# Side-chain changes in an antibody Fv modelled against ribosomal protein eL22

The target was large ribosomal subunit protein eL22 of Schizosaccharomyces pombe: MVKKNTKVSNKYIIDATAAVNDKIFDVAAFEKYLIDRIKVDGKTGNLGSSVVVSREGSSKIAVIAHIDFSGRYLKYLTKKFLKKHSLRDWLRVVSTKKGVYELRYYNVVVGNDEEEQ

The starting binder was an antibody Fv: VH: QVQLVQSGAEVKKPGASVKVSCKASGYNILLSTIHWVRQAPGQGLEWMGRIYLLRNIIKYAPRLQDRVTMTRDTSTSTVYMELSSLRSEDTAVYYCARTWKIDRKLKQVWGQGTTVTVSS VL: DVVMTQSPLSLPVTLGQPASISCKSSQSLLNSNGNNLLNWFQQRPGQSPRRLIYKASIRDSGVPDRFSGSGSGTDFTLKISRVEAEDVGVYYCMQALKGLRTFGQGTRLEIK

Structure prediction before any mutation:
Amino acid sequence: MVKKNTKVSNKYIIDATAAVNDKIFDVAAFEKYLIDRIKVDGKTGNLGSSVVVSREGSSKIAVIAHIDFSGRYLKYLTKKFLKKHSLRDWLRVVSTKKGVYELRYYNVVVGNDEEEQ
Amino acid sequence: QVQLVQSGAEVKKPGASVKVSCKASGYNILLSTIHWVRQAPGQGLEWMGRIYLLRNIIKYAPRLQDRVTMTRDTSTSTVYMELSSLRSEDTAVYYCARTWKIDRKLKQVWGQGTTVTVSS
Amino acid sequence: DVVMTQSPLSLPVTLGQPASISCKSSQSLLNSNGNNLLNWFQQRPGQSPRRLIYKASIRDSGVPDRFSGSGSGTDFTLKISRVEAEDVGVYYCMQALKGLRTFGQGTRLEIK
Repeated sequence: MVKKNTKVSNKYIIDATAAVNDKIFDVAAFEKYLIDRIKVDGKTGNLGSSVVVSREGSSKIAVIAHIDFSGRYLKYLTKKFLKKHSLRDWLRVVSTKKGVYELRYYNVVVGNDEEEQ
Repeated sequence: QVQLVQSGAEVKKPGASVKVSCKASGYNILLSTIHWVRQAPGQGLEWMGRIYLLRNIIKYAPRLQDRVTMTRDTSTSTVYMELSSLRSEDTAVYYCARTWKIDRKLKQVWGQGTTVTVSS
Repeated sequence: DVVMTQSPLSLPVTLGQPASISCKSSQSLLNSNGNNLLNWFQQRPGQSPRRLIYKASIRDSGVPDRFSGSGSGTDFTLKISRVEAEDVGVYYCMQALKGLRTFGQGTRLEIK
């Protein structure tokens, strides 16, 4: 979904507020992960000014793409980060509206003993 | 790797209290349950209670609920078990165990145990 | 109160032979999700306990496949298909129903 010479500026938000408030999600580590793993021209570590990853407050990450960049790709990378940090059993990546993703707990996890499931 | 390191051996007199610590290392410690299990000399295992760290949700064994208190310190990844009004029958090795989930499978590790001796 | 009863309490076995340990609960351990909330533990001499089996039949990682669990409701069995010297120790079942845990009395496995 990447198109050359498009002056498209797509802003994506990943909202990790619940998990950050619970101190189980490291926003700084996620920011670095995205900077390190987003591919531009097939290469990691090649963001330049094409893709800007930044903090929005204490619990959100903004990804601003000046190239063609899909939300599906961002969701994929987010799921990979969650799996790398063993959070995938606890957190879902939910699209709440276009360009906005939220990390939500699975309902059965909150307040429940995992051995009773 | 994931480990639980417990505080050292304790010798106590009847009527005193003991507070045993269990320090967890590894990732995602808050997404786990810490159990306390004790074993009197030559005896079987007795479950004392557990604490779900994320929400500080605690259940105690009914037999011990009037004397046991479990607390957490999330900044140090440490759980404490305090047993009050000690009796000679509380002489035991006290274990902590961590249970958590990865890839839909339950994982478990145990601390090394803490010997508590109650004698006059 | 859920009572967990193991048999036998002492189990001498010959190396290489199978072993079987029974665990009975005073109440059904089947939860509303269809899972049997029964775990098996091994405690080797001088060591901390180690979980072998959870949910009656699911083997923990690193547990040899010669260990298997079966049963449902109130009657459960741990089987060792071929006993090895390292299997010496005490085996416990434990129920996990409704956030409480109760161990069986233990079964001491020895090589004869």

Binder residues carry the prefix H: (heavy) or L: (light) and are numbered sequentially along each chain; target residues have no prefix. All structures were predicted, and every outcome reflects a computed interface score, with nothing measured.

The site combined hydrophobic residues (I24, W90, Y105) with polar and acidic ones (D22, H85, S86, D89) and the acidic C-terminal tail, D113 to Q117. Initially, CDR-H1 lay against I24, S86 and W90, CDR-H2 reached D22, Y105 and D113, and CDR-H3 ran past D89 and W90 to the tail, which the light chain also touched.

## 1. H:W100->Y

H:W100->Y was predicted to be neutral, and the starting design remained the running best. Neither aromatic residue made a lasting contact with the target, although H:N28 moved from H85 and S86 toward K23 and I24.

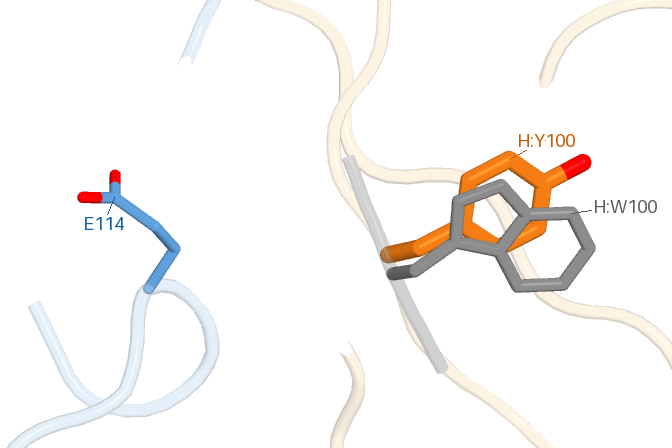
H:W100->Y is shown near E114, with the old side chain gray, the new one orange and target residues blue. Here and below, any dashes link polar atoms that lie close in one sampled model; the discussion ignores those that don't recur across predictions.

## 2. H:I102->V

H:I102->V left the score essentially level and was not kept. Isoleucine had rested against S86, whereas the shorter valine only grazed S86 and D89, suggesting that close packing here mattered little.

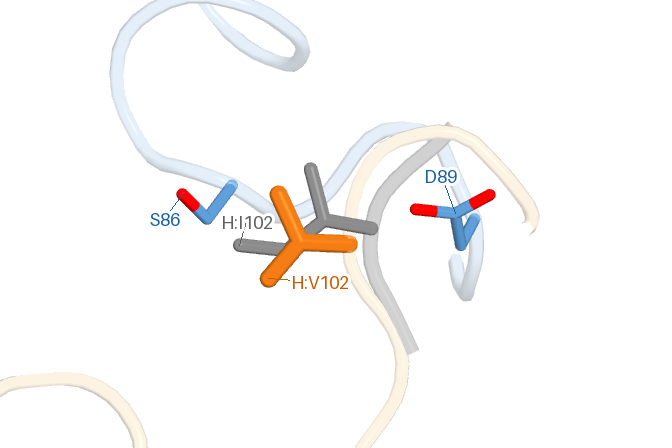
H:I102->V is shown with S86 and D89.

## 3. L:L37->R

L:L37->R was expected to hurt and was discarded. Arginine retained leucine's packing against E116 and added a salt bridge to it, plus hydrogen bonds to its backbone and to Q117. However, the pose shifted, breaking the salt bridges from H:R50 to D113 and H:R55 to D22. Those losses may have outweighed the local gain.

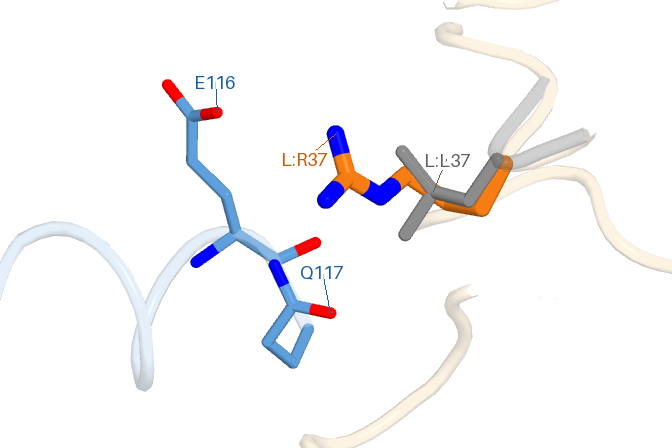
L:L37->R is shown with E116 and Q117, the old binder superimposed on the new pose.

## 4. H:L106->W

H:L106->W was predicted to be beneficial, and this mutant became the running best. Leucine in CDR-H3 had touched E114 and E115. In a shifted pose, tryptophan lay against W90, E115, E116 and Q117 and hydrogen-bonded to the E115 backbone. Its broad indole probably helped by joining the tail and W90 in a continuous contact surface.

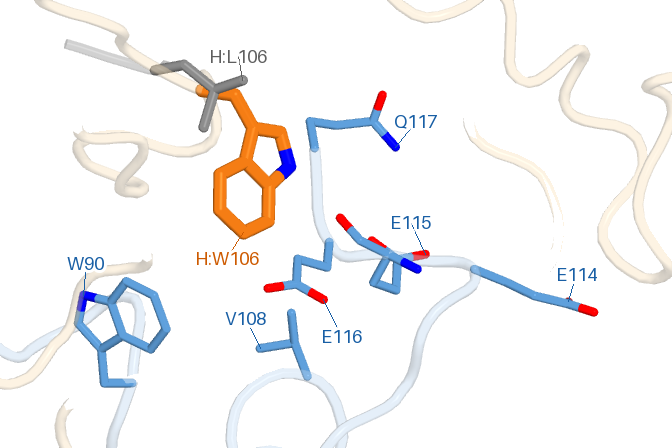
H:L106->W is shown with W90, V108 and E114 to Q117.

## 5. H:T33->K

The mutant H:T33->K was inferior by the score and was dropped. Threonine in CDR-H1 had hydrogen-bonded to E116; lysine merely leaned on it, and H:W106 lost its E116 contact. A short polar group apparently suited this space better than a long cation, despite the acidic surroundings.

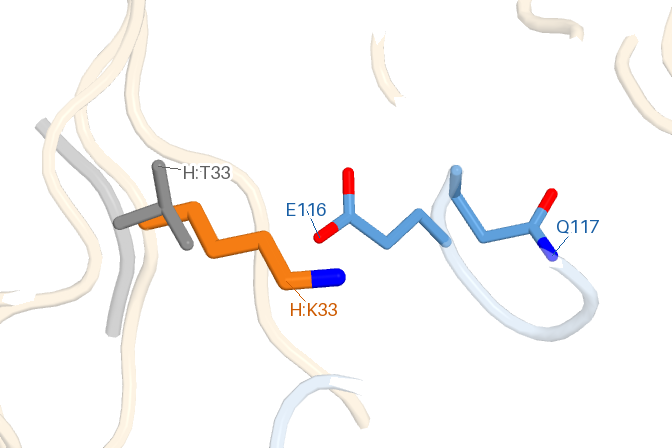
H:T33->K is shown beside E116 and Q117.

## 6. H:R50->H/L:N31->H

Together, H:R50->H/L:N31->H were predicted to be neutral and were not retained. H:R50 gave up salt bridges to D113 and E116 for a histidine hydrogen bond to the G111 backbone, while the light-chain contact moved from E114 to E115. The binder also repositioned, and new contacts between H:Y27 and H85 may have offset the lost charge pairing.

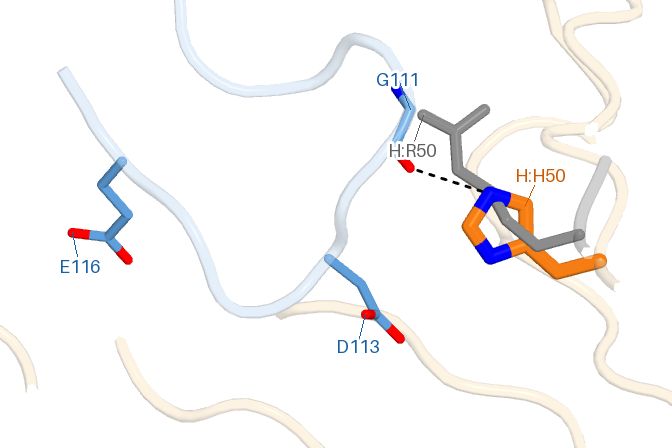
H:R50->H is shown with G111, D113 and E116.

## 7. H:Y52->F/H:D103->N

H:Y52->F/H:D103->N was expected to help, and both changes entered the running best. In CDR-H2, tyrosine had only brushed W90, whereas phenylalanine settled against W90 and V109. In CDR-H3, asparagine preserved the backbone hydrogen bond to D89 and removed a negative charge beside it, at the cost of a salt bridge to K83. Better hydrophobic packing and reduced repulsion were both plausible, but their contributions could not be separated.

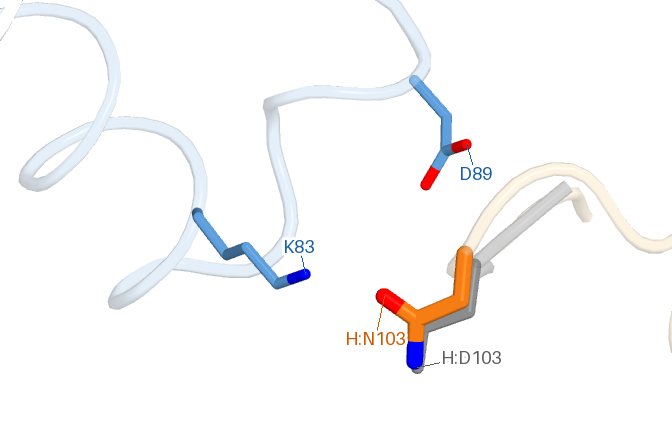
H:D103->N is shown with K83 and D89.

## 8. H:H35->G/L:N39->F

The score was little altered by H:H35->G/L:N39->F, so the running best stood. Glycine lost histidine's marginal contact with Q117, and phenylalanine replaced a hydrogen bond to Q117 with packing. Other tail contacts were exchanged, perhaps evenly: H:K101 gained a salt bridge to E115 as H:T99 lost its hydrogen bond to E116.

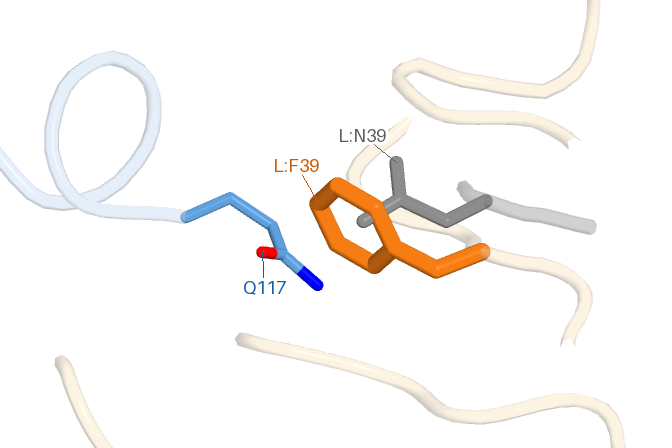
L:N39->F is shown beside Q117.

## 9. H:R55->F

H:R55->F was predicted to be deleterious and was rejected. Arginine in CDR-H2 had formed a salt bridge with D22; phenylalanine instead lay against Y105 and V109 in an altered pose. The hydrophobic contact seemingly could not replace a charge pair that helped to orient the binder.

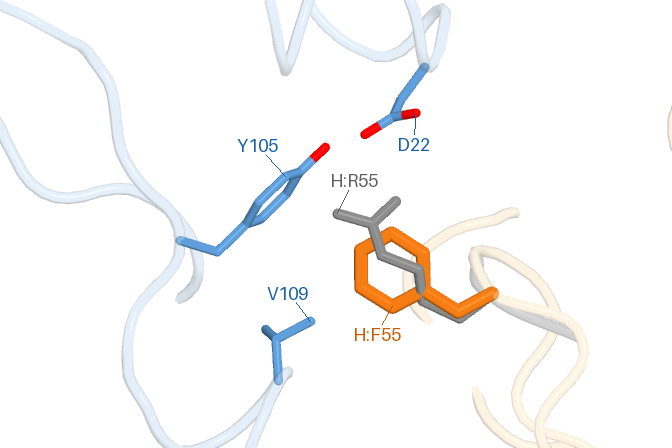
H:R55->F is shown with D22, Y105 and V109.

## 10. L:N39->Q

L:N39->Q was expected neither to help nor to hurt and was set aside. Asparagine had hydrogen-bonded to Q117, and the longer amide bonded to that residue's backbone. H:T33 meanwhile switched from E116 to E114, suggesting that the tail could adopt comparably favorable arrangements.

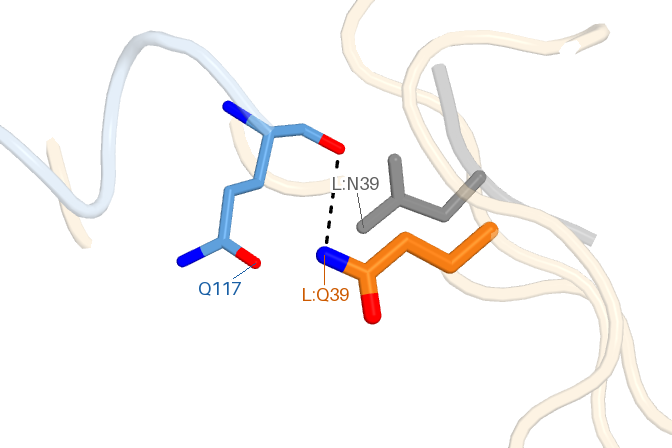
L:N39->Q is shown with Q117.

## 11. L:K55->L

Slightly superior by the score, L:K55->L was carried into the running best. Leucine in CDR-L2 maintained packing against Q117 but gave up lysine's salt bridge to E115. Elsewhere, H:R55 reached V109 and the L:K98 backbone bonded to E114, which may account for the small advantage.

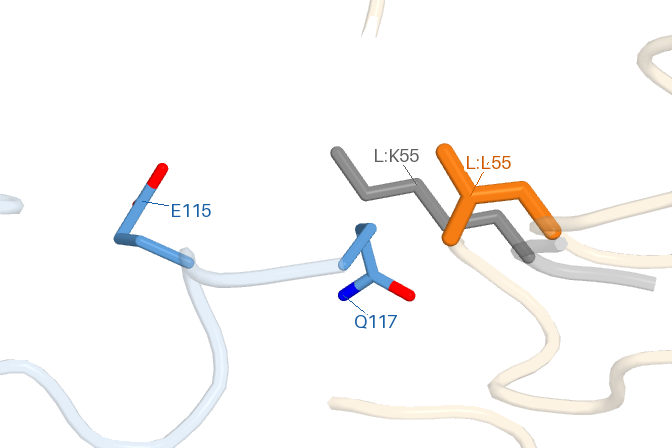
L:K55->L is shown with E115 and Q117.

## 12. H:W100->V

H:W100->V was expected to hurt and was not adopted. Both residues scarcely touched W90, so direct contacts did not explain the result. Because tyrosine had been tolerated earlier, a large aromatic residue here may support the shape of CDR-H3.

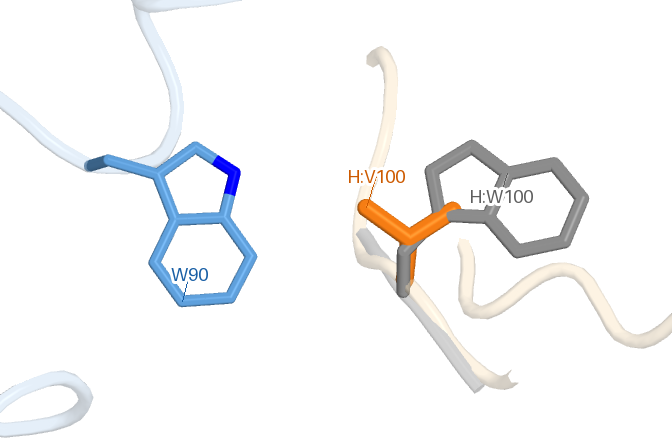
H:W100->V is shown near W90.

## 13. H:K101->I/H:N103->Q

H:K101->I/H:N103->Q was predicted to be strongly deleterious and was discarded. Isoleucine still lay against D89 and W90 but lacked lysine's backbone hydrogen bond to W90, while glutamine preserved the backbone bond to D89. H:Y27 and H:N28 also lost contacts in the H85–S86 segment. The disturbance apparently spread from CDR-H3 to CDR-H1, although neither change could be blamed alone.

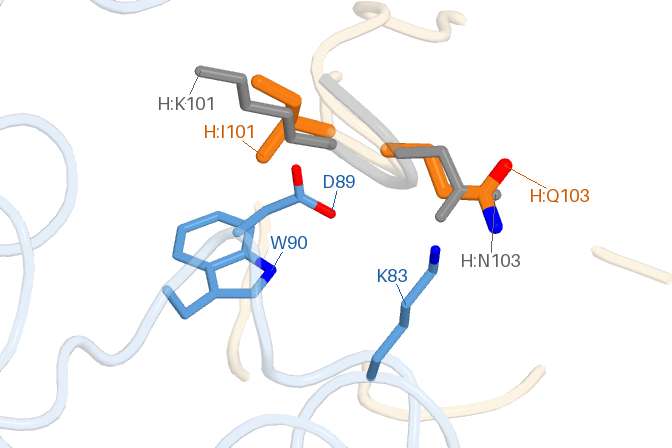
H:K101->I/H:N103->Q is shown with K83, D89 and W90.

## 14. H:F52->N/H:N103->G

The mutant H:F52->N/H:N103->G was far inferior by the score, leaving the running best unchanged. Phenylalanine's packing against W90 and V109 gave way to hydrogen bonds with E116 and the V109 backbone. Glycine kept the backbone bond to D89, but CDR-H1 again lost contacts with H85 and S86. Lost aromatic packing, a more flexible CDR-H3, or both could have been responsible.

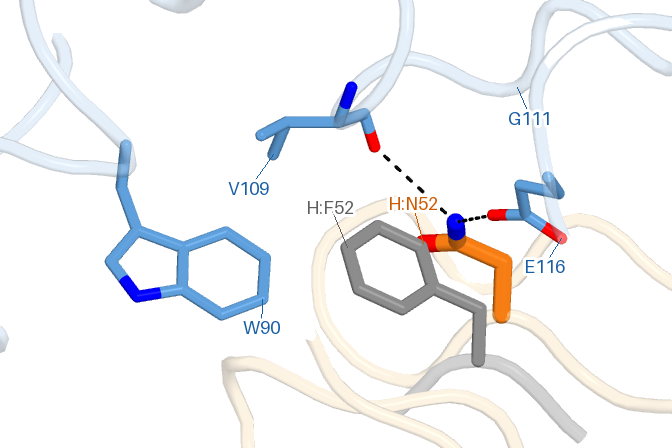
H:F52->N is shown with W90, V109, G111 and E116.

## 15. H:T99->L

H:T99->L was expected to hurt greatly and was rejected. Threonine in CDR-H3 had hydrogen-bonded to E116 and rested against Q117; leucine only skimmed N112 and E114. The pose changed, and H:T33 and H:H35 also lost E116. A larger side chain without a hydroxyl probably displaced the tail from this polar niche.

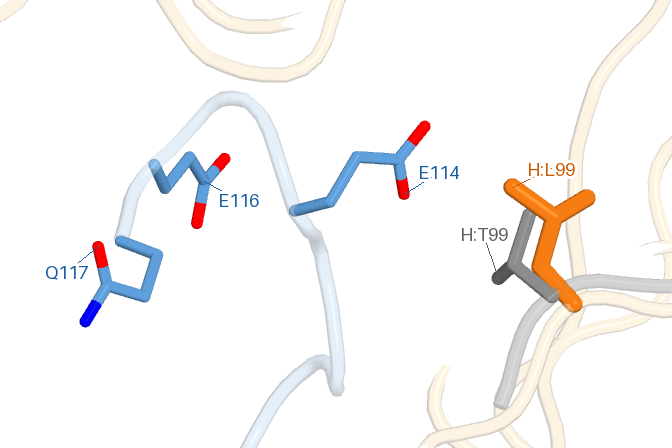
H:T99->L is shown with E114, E116 and Q117.

## 16. H:W106->H

H:W106->H was predicted to be deleterious and was not kept. Tryptophan had spanned W90, V108 and E115 to Q117, whereas histidine reached only E116. Like the original leucine, it appeared too small to connect the tail with W90.

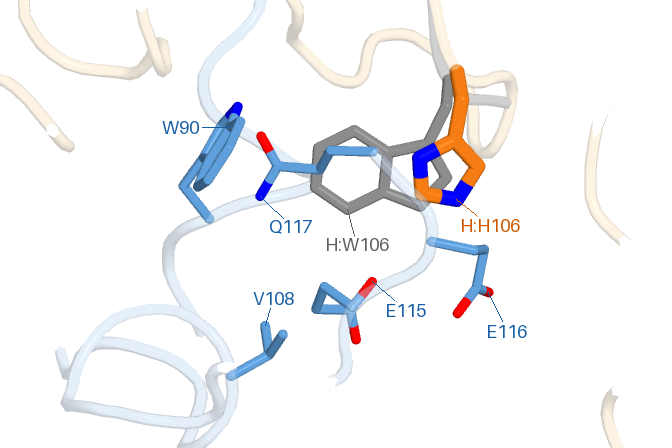
H:W106->H is shown with W90, V108 and E115 to Q117.

## The final design and the preferences of the site

The best design overall had this sequence: VH: QVQLVQSGAEVKKPGASVKVSCKASGYNILLSTIHWVRQAPGQGLEWMGRIFLLRNIIKYAPRLQDRVTMTRDTSTSTVYMELSSLRSEDTAVYYCARTWKINRKWKQVWGQGTTVTVSS VL: DVVMTQSPLSLPVTLGQPASISCKSSQSLLNSNGNNLLNWFQQRPGQSPRRLIYLASIRDSGVPDRFSGSGSGTDFTLKISRVEAEDVGVYYCMQALKGLRTFGQGTRLEIK

It combined H:Y52->F/H:D103->N/H:L106->W/L:K55->L and was far superior to the start by the score. Its interface was predicted with moderate confidence.

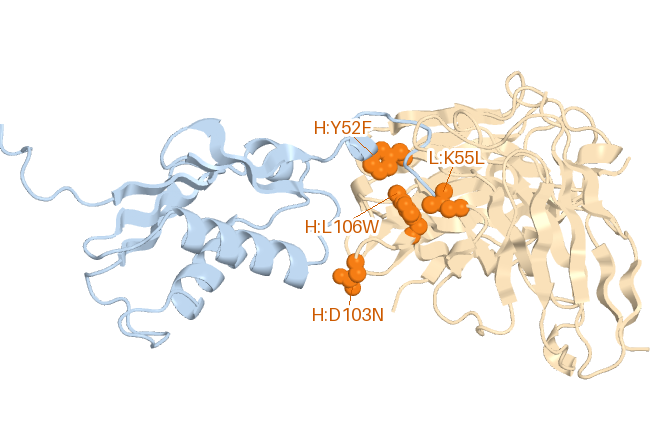
The final complex is shown with the target pale blue, the binder pale orange and side chains differing from the start as orange spheres.

Around W90, the predictions favored aromatic packing, most clearly from H:W106. They also favored H:F52 against W90 and V109 together with a neutral H:N103 beside D89, although these were only ever changed alongside another residue. Backbone hydrogen bonds from H:K101, H:N103 and H:R104, and the bonds from H:N28 to the H85 and S86 backbone, completed this region.

For the acidic residues, the predictions favored arginine at H:55 facing D22 and small hydroxyl-bearing side chains at H:33 and H:99 beside E116. Leucine was slightly preferred to lysine at L:55 near Q117, and an aromatic residue was preferred at H:100 despite little direct contact. They argued against adding long cations at H:33 or L:37 simply because the tail is acidic, placing bulky hydrophobic residues at H:55 or H:99, and shrinking the aromatics at H:100 or H:106.